# Reading a minibinder interface with RAD1, variant by variant

A methionine sits on a helix beside a β-strand in the cell cycle checkpoint protein RAD1 from Thripinae. Its flexible, nonpolar side chain offers a binder something to pack against, while the strand offers backbone hydrogen bonds.

Target sequence, possibly a single domain: MYVQEREDDDNCLFIAKIDNVKSVNSVIKSLNFAQEAVCFCSKDGLKVTVEIAKCVQASAFIQLDIFQEYSFNDEDQLIFKVDFHTLVECLNMFEASGMSATVDIRVQGPGQPLLLMLEEDGTILDSSIKTSDPGEVADFSFADDSVINKVILRSEFLKEILDEMDSSCDLVGIELSATFPYFRFHTSSRLGESEFHVEKTSEMIEFFDCKVRTAFRYRYDHLKHTIKAIGVSQKVSMRMDENGLLCFQCMMKMDDGQICFVEFFVSGGLNV

Starting minibinder, 80 residues: MVDIDFDGVSEDNPYIIISEKDNGDEKVFIAYRDKDGDLLVEYKFYKDADSEPELIIRLKIKKENKNYEEARRLAELAVQ

Co-folded model of the target and the binder:
């Protein structure tokens, strides 16, 4: 006889439960540009980080209020690496049904597998995903008080700008200024140059604070990875320091009104 | 793709398949029905036959489950 039993909760370092896995899936899928993900479990929530070539790092932070149950039994944090495609496939096994499944997430301790139990209406799917040592994870963050430019805009507007770019372009120039022209994007490709100028008074701009004029170029290959997250978000905060470190913080509102964030850091190109 | 008749699988007549696609990789698929008529499917993937599996999936589908066809589809995909 098959009996699915879970060990006593005291045997697990990390336990988390979500009533509707669908809400988390859209957040996790927005990171779908890397082969591996690093998961950070702590008393403050679950963070999932992906990275390409130490130039682009994206992190989804799933905070405590999203979970119906959350238990972390350590003073520090648990960090482990998993195959990202496997994680996404396991979380999405019931996507075709159109209804939500519950998910129970557990890790017994360091080096132990990531255990996922999805349940929907009498169907139970247990997954055990091998974990590995996280290795080196780049520390993308702004130093204290280093942010010089911040713009909050509606995601639909930023997505429209990014979608209008020629996919063959190499570099994307981003200029922010306290005076005219305030905010513009510049691209060049085989077909010519394009410029998108944002009016300071645009209703799509919710906040604009520019302390120092900046004009940095970024690789389109790096920026394109933000498009999925922007497309499922409602607002984006663009922040930049004097060295051209760029952060897109995407605010995602779940069906139940809960808010989740995905942050993209893109290391700066050369100053023009 | 293998077309498995899950209705013919039982505790006494389980369906077992092993498929190896690359040097050292191994997939193990087992399906059976327990005494209550529930379908139990286990899939294991090994990157190295001497190592712990990279992935274990266990699926339990109650006989009266309205989502039986979808769960059956998932089990069939695991055989590929």
């Amino acid at each position: 006889m098959y009996v699915q039993e879970r060990e006593d909760d005291d045997n697990c370092l990390f336990i988390a439960k979500i009533d509707n896995v669908k809400s988390v899936n859209s957040v996790i899928k927005s990171l779908n540009f890397a082969q591996e993900a690093v998961c950070f479990c702590s008393k403050d929530g679950l963070k999932v980080t992906v990275e390409i070539a130490k130039c682009v790092q994206a992190s989804a932070f799933i905070q405590l209020d999203i979970f119906q149950e959350y238990s972390f039994n350590d003073e520090d944090q648990l960090i482990f690496k998993v195959d990202f495609h496997t994680l996404v496939e396991c979380l999405n096994m019931f996507e075709a049904s159109g209804m939500s499944a519950t998910v129970d997430i557990r890790v017994q301790g360091p080096g132990q597998p990531l255990l996922l139990m999805l349940e929907e209406d009498g169907t139970i799917l247990d997954s055990s995903i091998k974990t590995s040592d996280p290795g080196e994870v780049a520390d993308f963050s702004f130093a204290d008080d280093s942010v010089i430019n911040k713009v909050i805009l509606r995601s639909e507007f930023l997505k429209e700008i990014l979608d209008e770019m020629d996919s063959s372009c190499d570099l994307v120039g981003i200029e922010l200024s306290a005076t005219f022209p305030y905010f513009r994007f510049h691209t060049s490709s085989r077909l010519g140059e394009s410029e998108f100028h944002v009016e300071k008074t645009s209703e799509m701009i919710e906040f604009f604070d520019c302390k120092v004029r900046t004009a940095f170029r970024y690789r389109y290959d790096h920026l394109k990875h933000t498009i999925k997250a922007i497309g499922v978000s409602q607002k984006v905060s663009m922040r930049m320091d004097e060295n051209g470190l760029l952060c897109f913080q995407c605010m995602m509102k779940m069906d139940d009104g809960q808010i989740c964030f995905v942050e993209f850091f893109v290391s700066g190109g050369l100053n023009v | 793709m293998v077309d498995i008749d899950f209705d013919g699988v039982s505790e006494d007549n389980p369906y077992i398949i092993i498929s190896e696609k690359d040097n050292g990789d191994e997939k193990v698929f087992i399906a059976y029905r327990d005494k209550d008529g529930d379908l139990l499917v286990e899939y294991k993937f090994y990157k190295d036959a001497d190592s712990e599996p990279e992935l274990i999936i266990r699926l339990k589908i109650k006989k009266e489950n309205k989502n039986y066809e979808e769960a059956r589809r998932l089990a069939e995909l695991a055989v590929q």

Every structure here is predicted, and every outcome comes from a model's scoring of the interface, with no experiment to confirm either.

At the start, binder L74 touches that methionine, target M93. The binder's fourth strand pairs with the target strand, with E54, I56, R58 and K60 making backbone hydrogen bonds to target K130, S128, D126 and I124. Between them, binder L55 rests on target T86, and I57 and L59 on target L125. Each variant is compared with its parent, the best design up to that point.

## 1. K66→H and N67→H

With K66→H and N67→H, predicted binding is reduced, so the parent stays. Both binder loop positions only graze target D121, before and after, and H67 adds a hydrogen bond to target E120. Losing lysine's charge near an acidic loop may outweigh that bond, but the two mutations cannot be separated.

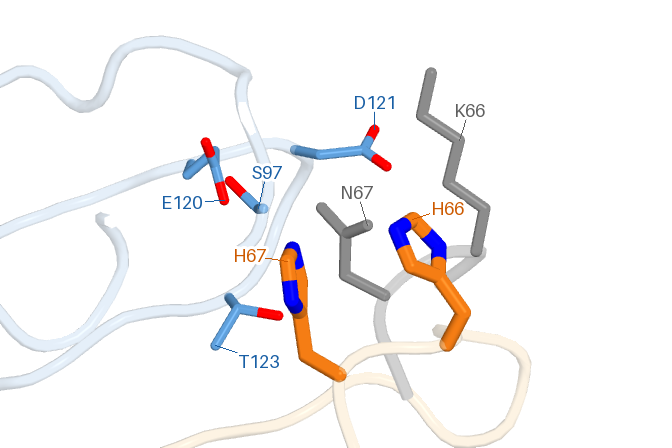
K66→H and N67→H near target S97, E120, D121 and T123, with old side chains gray, new ones orange and target residues blue. These views use one predicted model apiece and draw its polar contacts as dashes; the description keeps to bonds found in a majority of the models.

## 2. E52→I and I57→E

The variant carrying E52→I and I57→E scores far below the parent and is dropped. Binder loop residue E52 only brushes target K130 in the parent, whereas I57 packs against target L125. The variant cannot be placed reliably on the target. A carboxylate in a nonpolar contact is the likelier problem, though E52→I may contribute.

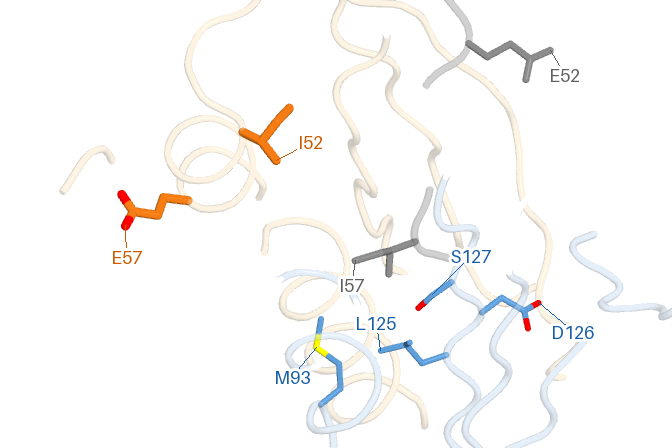
I57→E and E52→I laid onto the parent's pose, with target M93, L125, D126 and S127.

## 3. L59→R

L59→R is predicted to destabilize the complex, and leucine stays. On the pairing strand, arginine still meets target L125 and also reaches T123. Among other changes, binder K47 gains a salt bridge to target D83, I57 moves from target L125 to M93, and L74 leaves M93. A charged side chain probably suits the surface around L125 less well than a compact hydrocarbon.

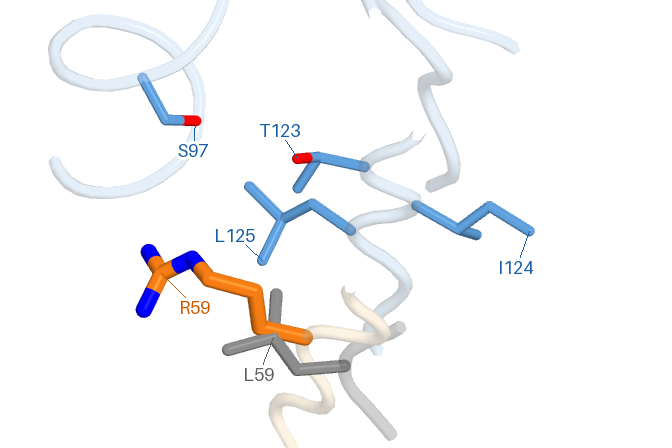
L59→R beside target S97, T123, I124 and L125.

## 4. Y32→F

The Y32→F variant is inferior by the score and is not kept. Tyrosine on the binder's second strand has no consistent target contact, while phenylalanine, lacking the hydroxyl, lies against target Y2. Binder K60 gains packing with target I124, and K62 gains packing and a backbone hydrogen bond with target G122. These added contacts do not explain the decline.

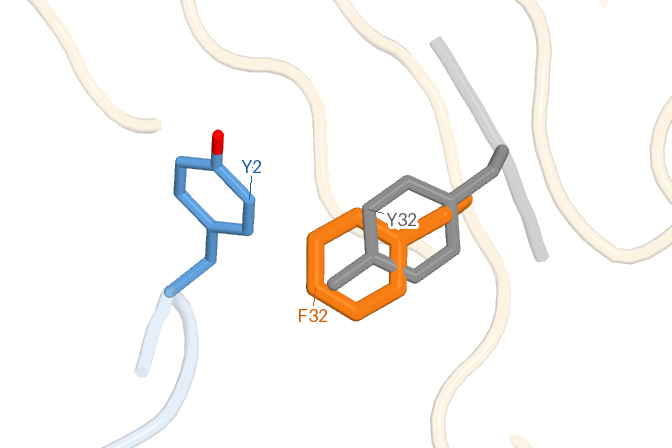
Y32→F next to target Y2.

## 5. D34→E and I57→L

Combining D34→E with I57→L leaves predicted binding essentially unchanged, so the parent stands. Binder position 34, on the second strand, has no lasting contact either way. L57 keeps target L125 and adds S127, but the binder shifts, with L59 losing target L125 and L74 losing target M93. Position 57 seems to accept another nonpolar side chain of the same size.

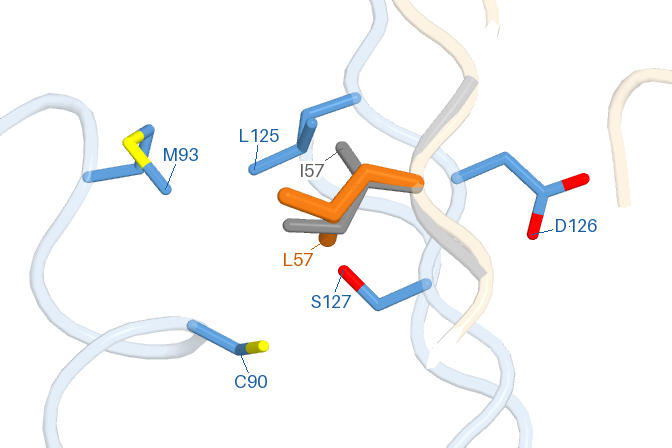
I57→L among target C90, M93, L125, D126 and S127.

## 6. E11→I

With E11→I, the design is predicted to bind worse, and glutamate is retained. This binder loop residue makes no persistent contact in the parent, and the variant's placement is uncertain, so contacts offer no explanation.

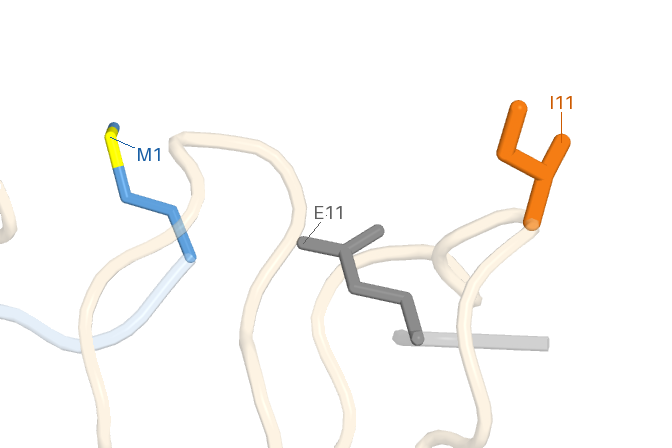
E11→I superimposed on the parent's pose, near target M1.

## 7. N67→F

N67→F improves predicted binding, and this variant becomes the parent. Asparagine skims target D121, but phenylalanine finds no steady partner. The binder shifts: K47 forms a salt bridge with target D83, L55 reaches target E89, and the I56 backbone hydrogen-bonds to target S127. Meanwhile, binder I57 and L74 lose target L125 and M93, respectively. The benefit appears indirect, perhaps through the way the loop seats the binder.

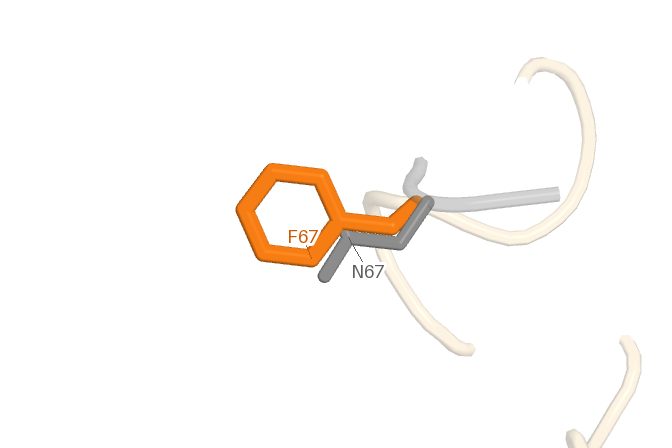
N67→F with the old binder laid onto the new pose and no target residue close enough to draw.

## 8. L55→K

L55→K is predicted to destabilize the complex severely and is discarded. The parent's leucine projects from the pairing strand onto target T86, E89 and C90. With lysine, no dependable binding pose emerges. Nearby E89 might look like a salt-bridge partner, but the cost of stripping water from a charge in this packed spot probably dominates.

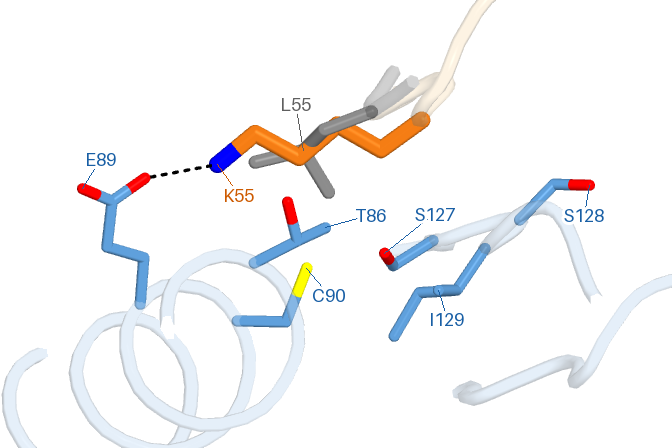
L55→K with target T86, E89, C90, S127, S128 and I129.

## 9. V9→L and F45→Y

Together, V9→L and F45→Y score far above the parent, and both are carried forward. Binder loop position 9 remains without a stable contact. On the third strand, Y45 just reaches target T86, where phenylalanine has no regular partner.

More happens on the binder helix, where E70 now meets target S97, and R73 lies against target M93 and hydrogen-bonds to the A96 backbone. Some contacts disappear, including a salt bridge from binder K62 to target E119. The pair may help the binder helix settle against the target helix, but neither mutation can take the credit alone.

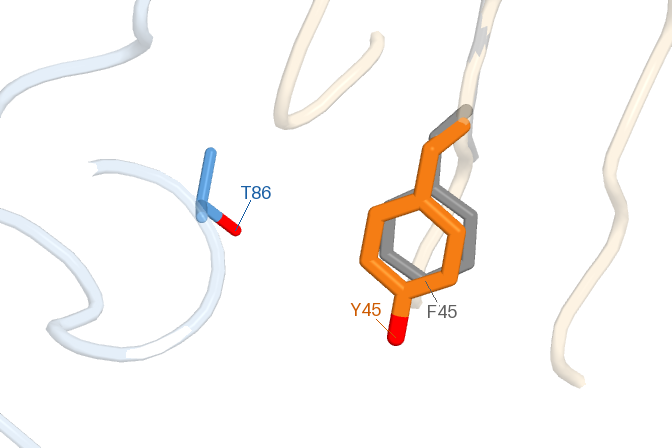
F45→Y beside target T86.

## 10. E70→I

E70→I scores about level with the parent, which stays in place. Either side chain on the binder helix packs against target S97, so that contact apparently needs no charge. The variant loses hydrogen bonds from binder I56 to target S127 and from R73 to target A96, along with packing between L77 and target E89, at no clear net cost.

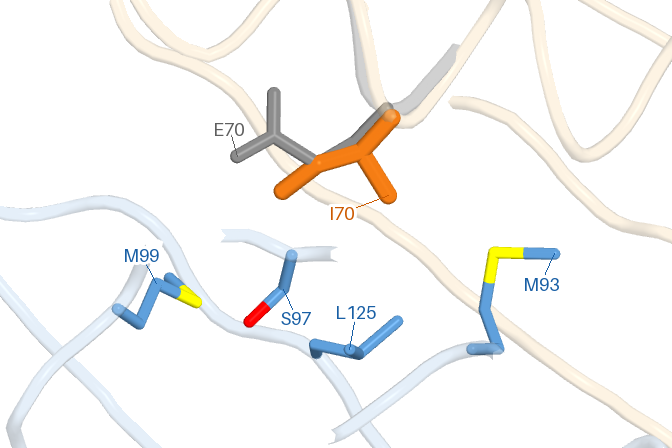
E70→I near target M93, S97, M99 and L125.

## 11. K60→Q and K62→T

Predicted binding holds steady with K60→Q and K62→T, and neither is adopted. Binder Q60 preserves the backbone hydrogen bond to target I124 and adds packing there. In the following loop, T62 stays against target G122 and adds a backbone bond. Main-chain pairing does not require lysine, which may explain the tolerance.

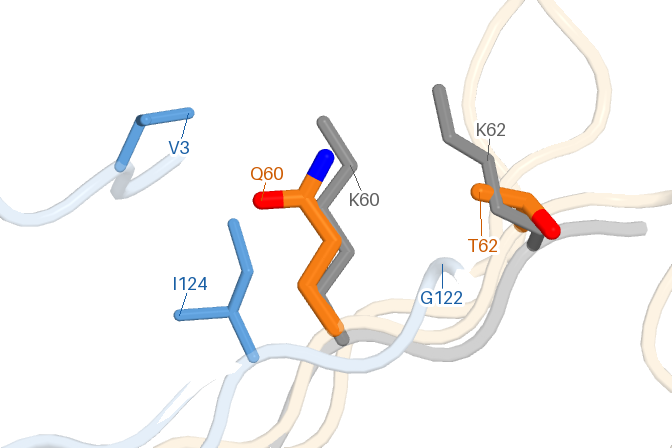
K60→Q and K62→T alongside target V3, G122 and I124.

## 12. F67→N and E70→I

The variant with F67→N and E70→I is superior by the score and takes over as parent. Binder position 67 has no consistent contact in either form, and position 70 stays on target S97. Binder R58 loses its packing and salt bridge with target D126, and R73 its hydrogen bond to target A96, so the contacts do not account for the gain.

E70→I alone is neutral on the same parent in variant 10, which points to the return of asparagine or to the combination. Since the opposite change helps in variant 7, the preference at position 67 seems to depend on the surrounding sequence.

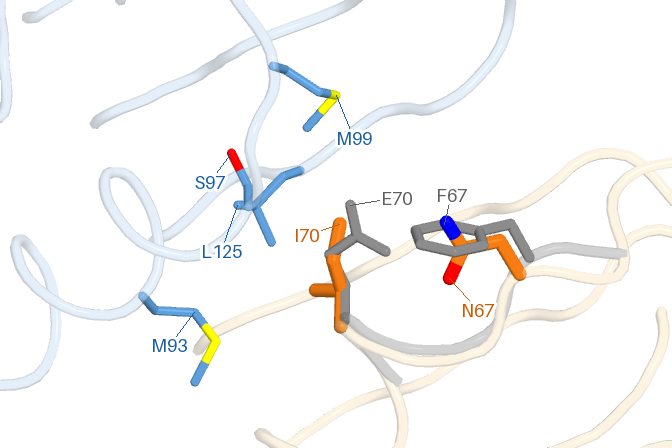
E70→I and F67→N with target M93, S97, M99 and L125.

## 13. I57→A and I70→V

Predicted binding is sharply reduced by I57→A with I70→V, so both isoleucines stay. Binder A57 still touches target M93, and V70 keeps target S97 while adding M99. However, the pose moves: binder I56 now meets target E89 and C90, L55 leaves target T86 and C90, and E54 loses its backbone bond to target K130. Alanine may be too small to keep the strand seated, although the smaller helix residue could share the blame.

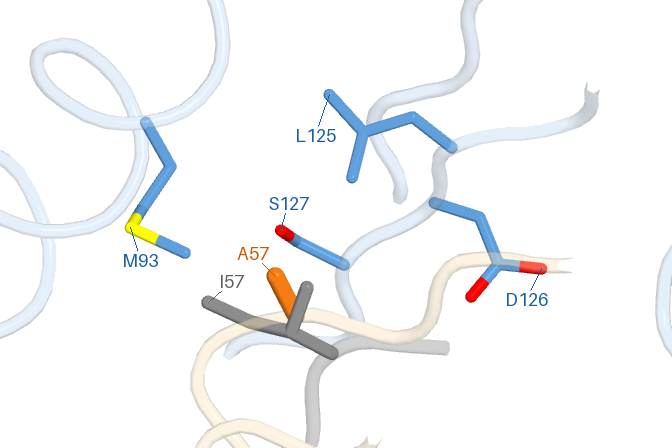
I57→A near target M93, L125, D126 and S127.

## 14. L55→V

The L55→V variant is predicted to bind about as well as the parent and does not replace it. The shorter valine keeps target T86 but loses C90. Binder I57 moves from target M93 to C90 and L125, I70 moves from target S97 to M93, and K47 loses its salt bridge to target D83. Neighbors seem able to cover for a smaller nonpolar residue here, in contrast to the lysine of variant 8.

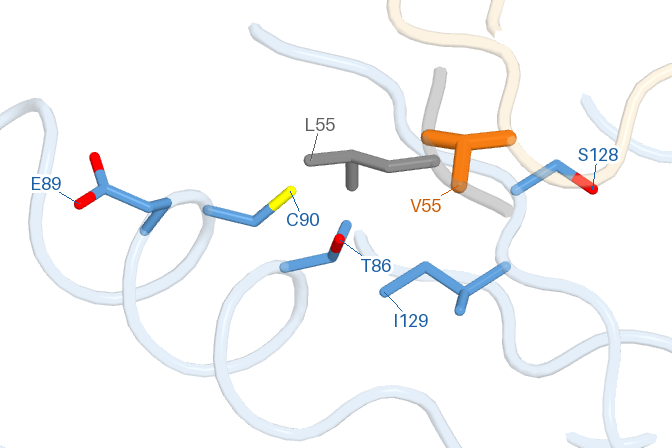
L55→V among target T86, E89, C90, S128 and I129.

## 15. I56→E and K62→R

I56→E plus K62→R makes no appreciable difference to predicted binding, and the parent is retained. Binder E56 maintains the backbone bond to target S128, R62 stays against target G122, and D50 gains a salt bridge to target K130. Side chains alternate sides along a β-strand, so position 56 points away from the face carrying 55, 57 and 59. That is probably why it can accept a charge.

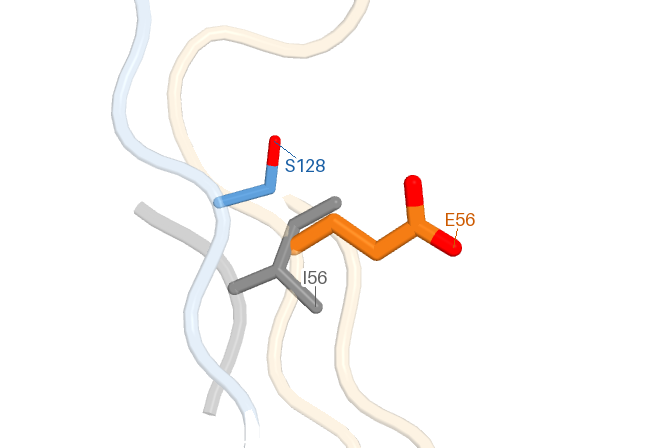
I56→E opposite target S128.

## What this target wants from a binder

The best design is variant 12, which scores far above the start and differs from it by V9→L, F45→Y and E70→I. Its interface is predicted with confidence.

Final sequence: MVDIDFDGLSEDNPYIIISEKDNGDEKVFIAYRDKDGDLLVEYKYYKDADSEPELIIRLKIKKENKNYEIARRLAELAVQ

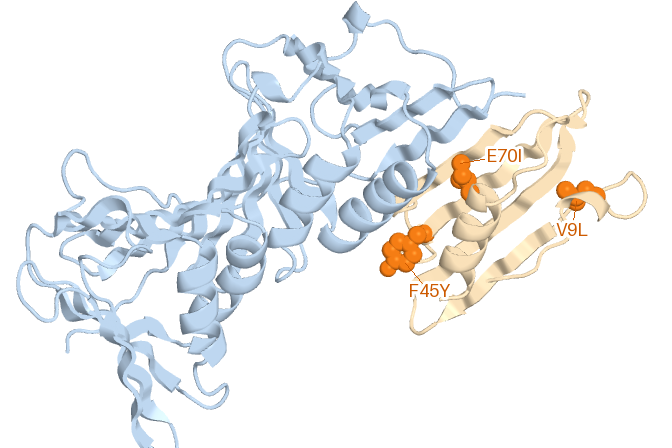
The final complex, with the target pale blue, the binder pale orange and side chains that differ from the start as orange spheres.

The predictions favor a binder strand that pairs through positions 54, 56, 58 and 60 with target K130, S128, D126 and I124. These are backbone bonds, and the substitutions tried at 56 and 60 are tolerated. Salt bridges from binder K47 to target D83 and from E54 to target K130 flank the pairing.

The strand's packing face appears more demanding, favoring leucine or valine at 55 against target T86, isoleucine or leucine at 57 near target M93 and L125, and leucine at 59 against L125. Beside it, binder helix residues R73, L74 and L77 surround target M93 with the hydrocarbon parts of their side chains, while I70 rests on target S97. The predictions also favor keeping binder L9 and Y45 together, and N67 alongside I70.

They argue against charge at binder positions 55, 57 and 59, and against shrinking 57 and 70 together, though all the evidence for 57 comes from paired mutations. Extra contacts at the rim do not reliably improve predicted binding, so preserving the paired strand and its nonpolar face comes first.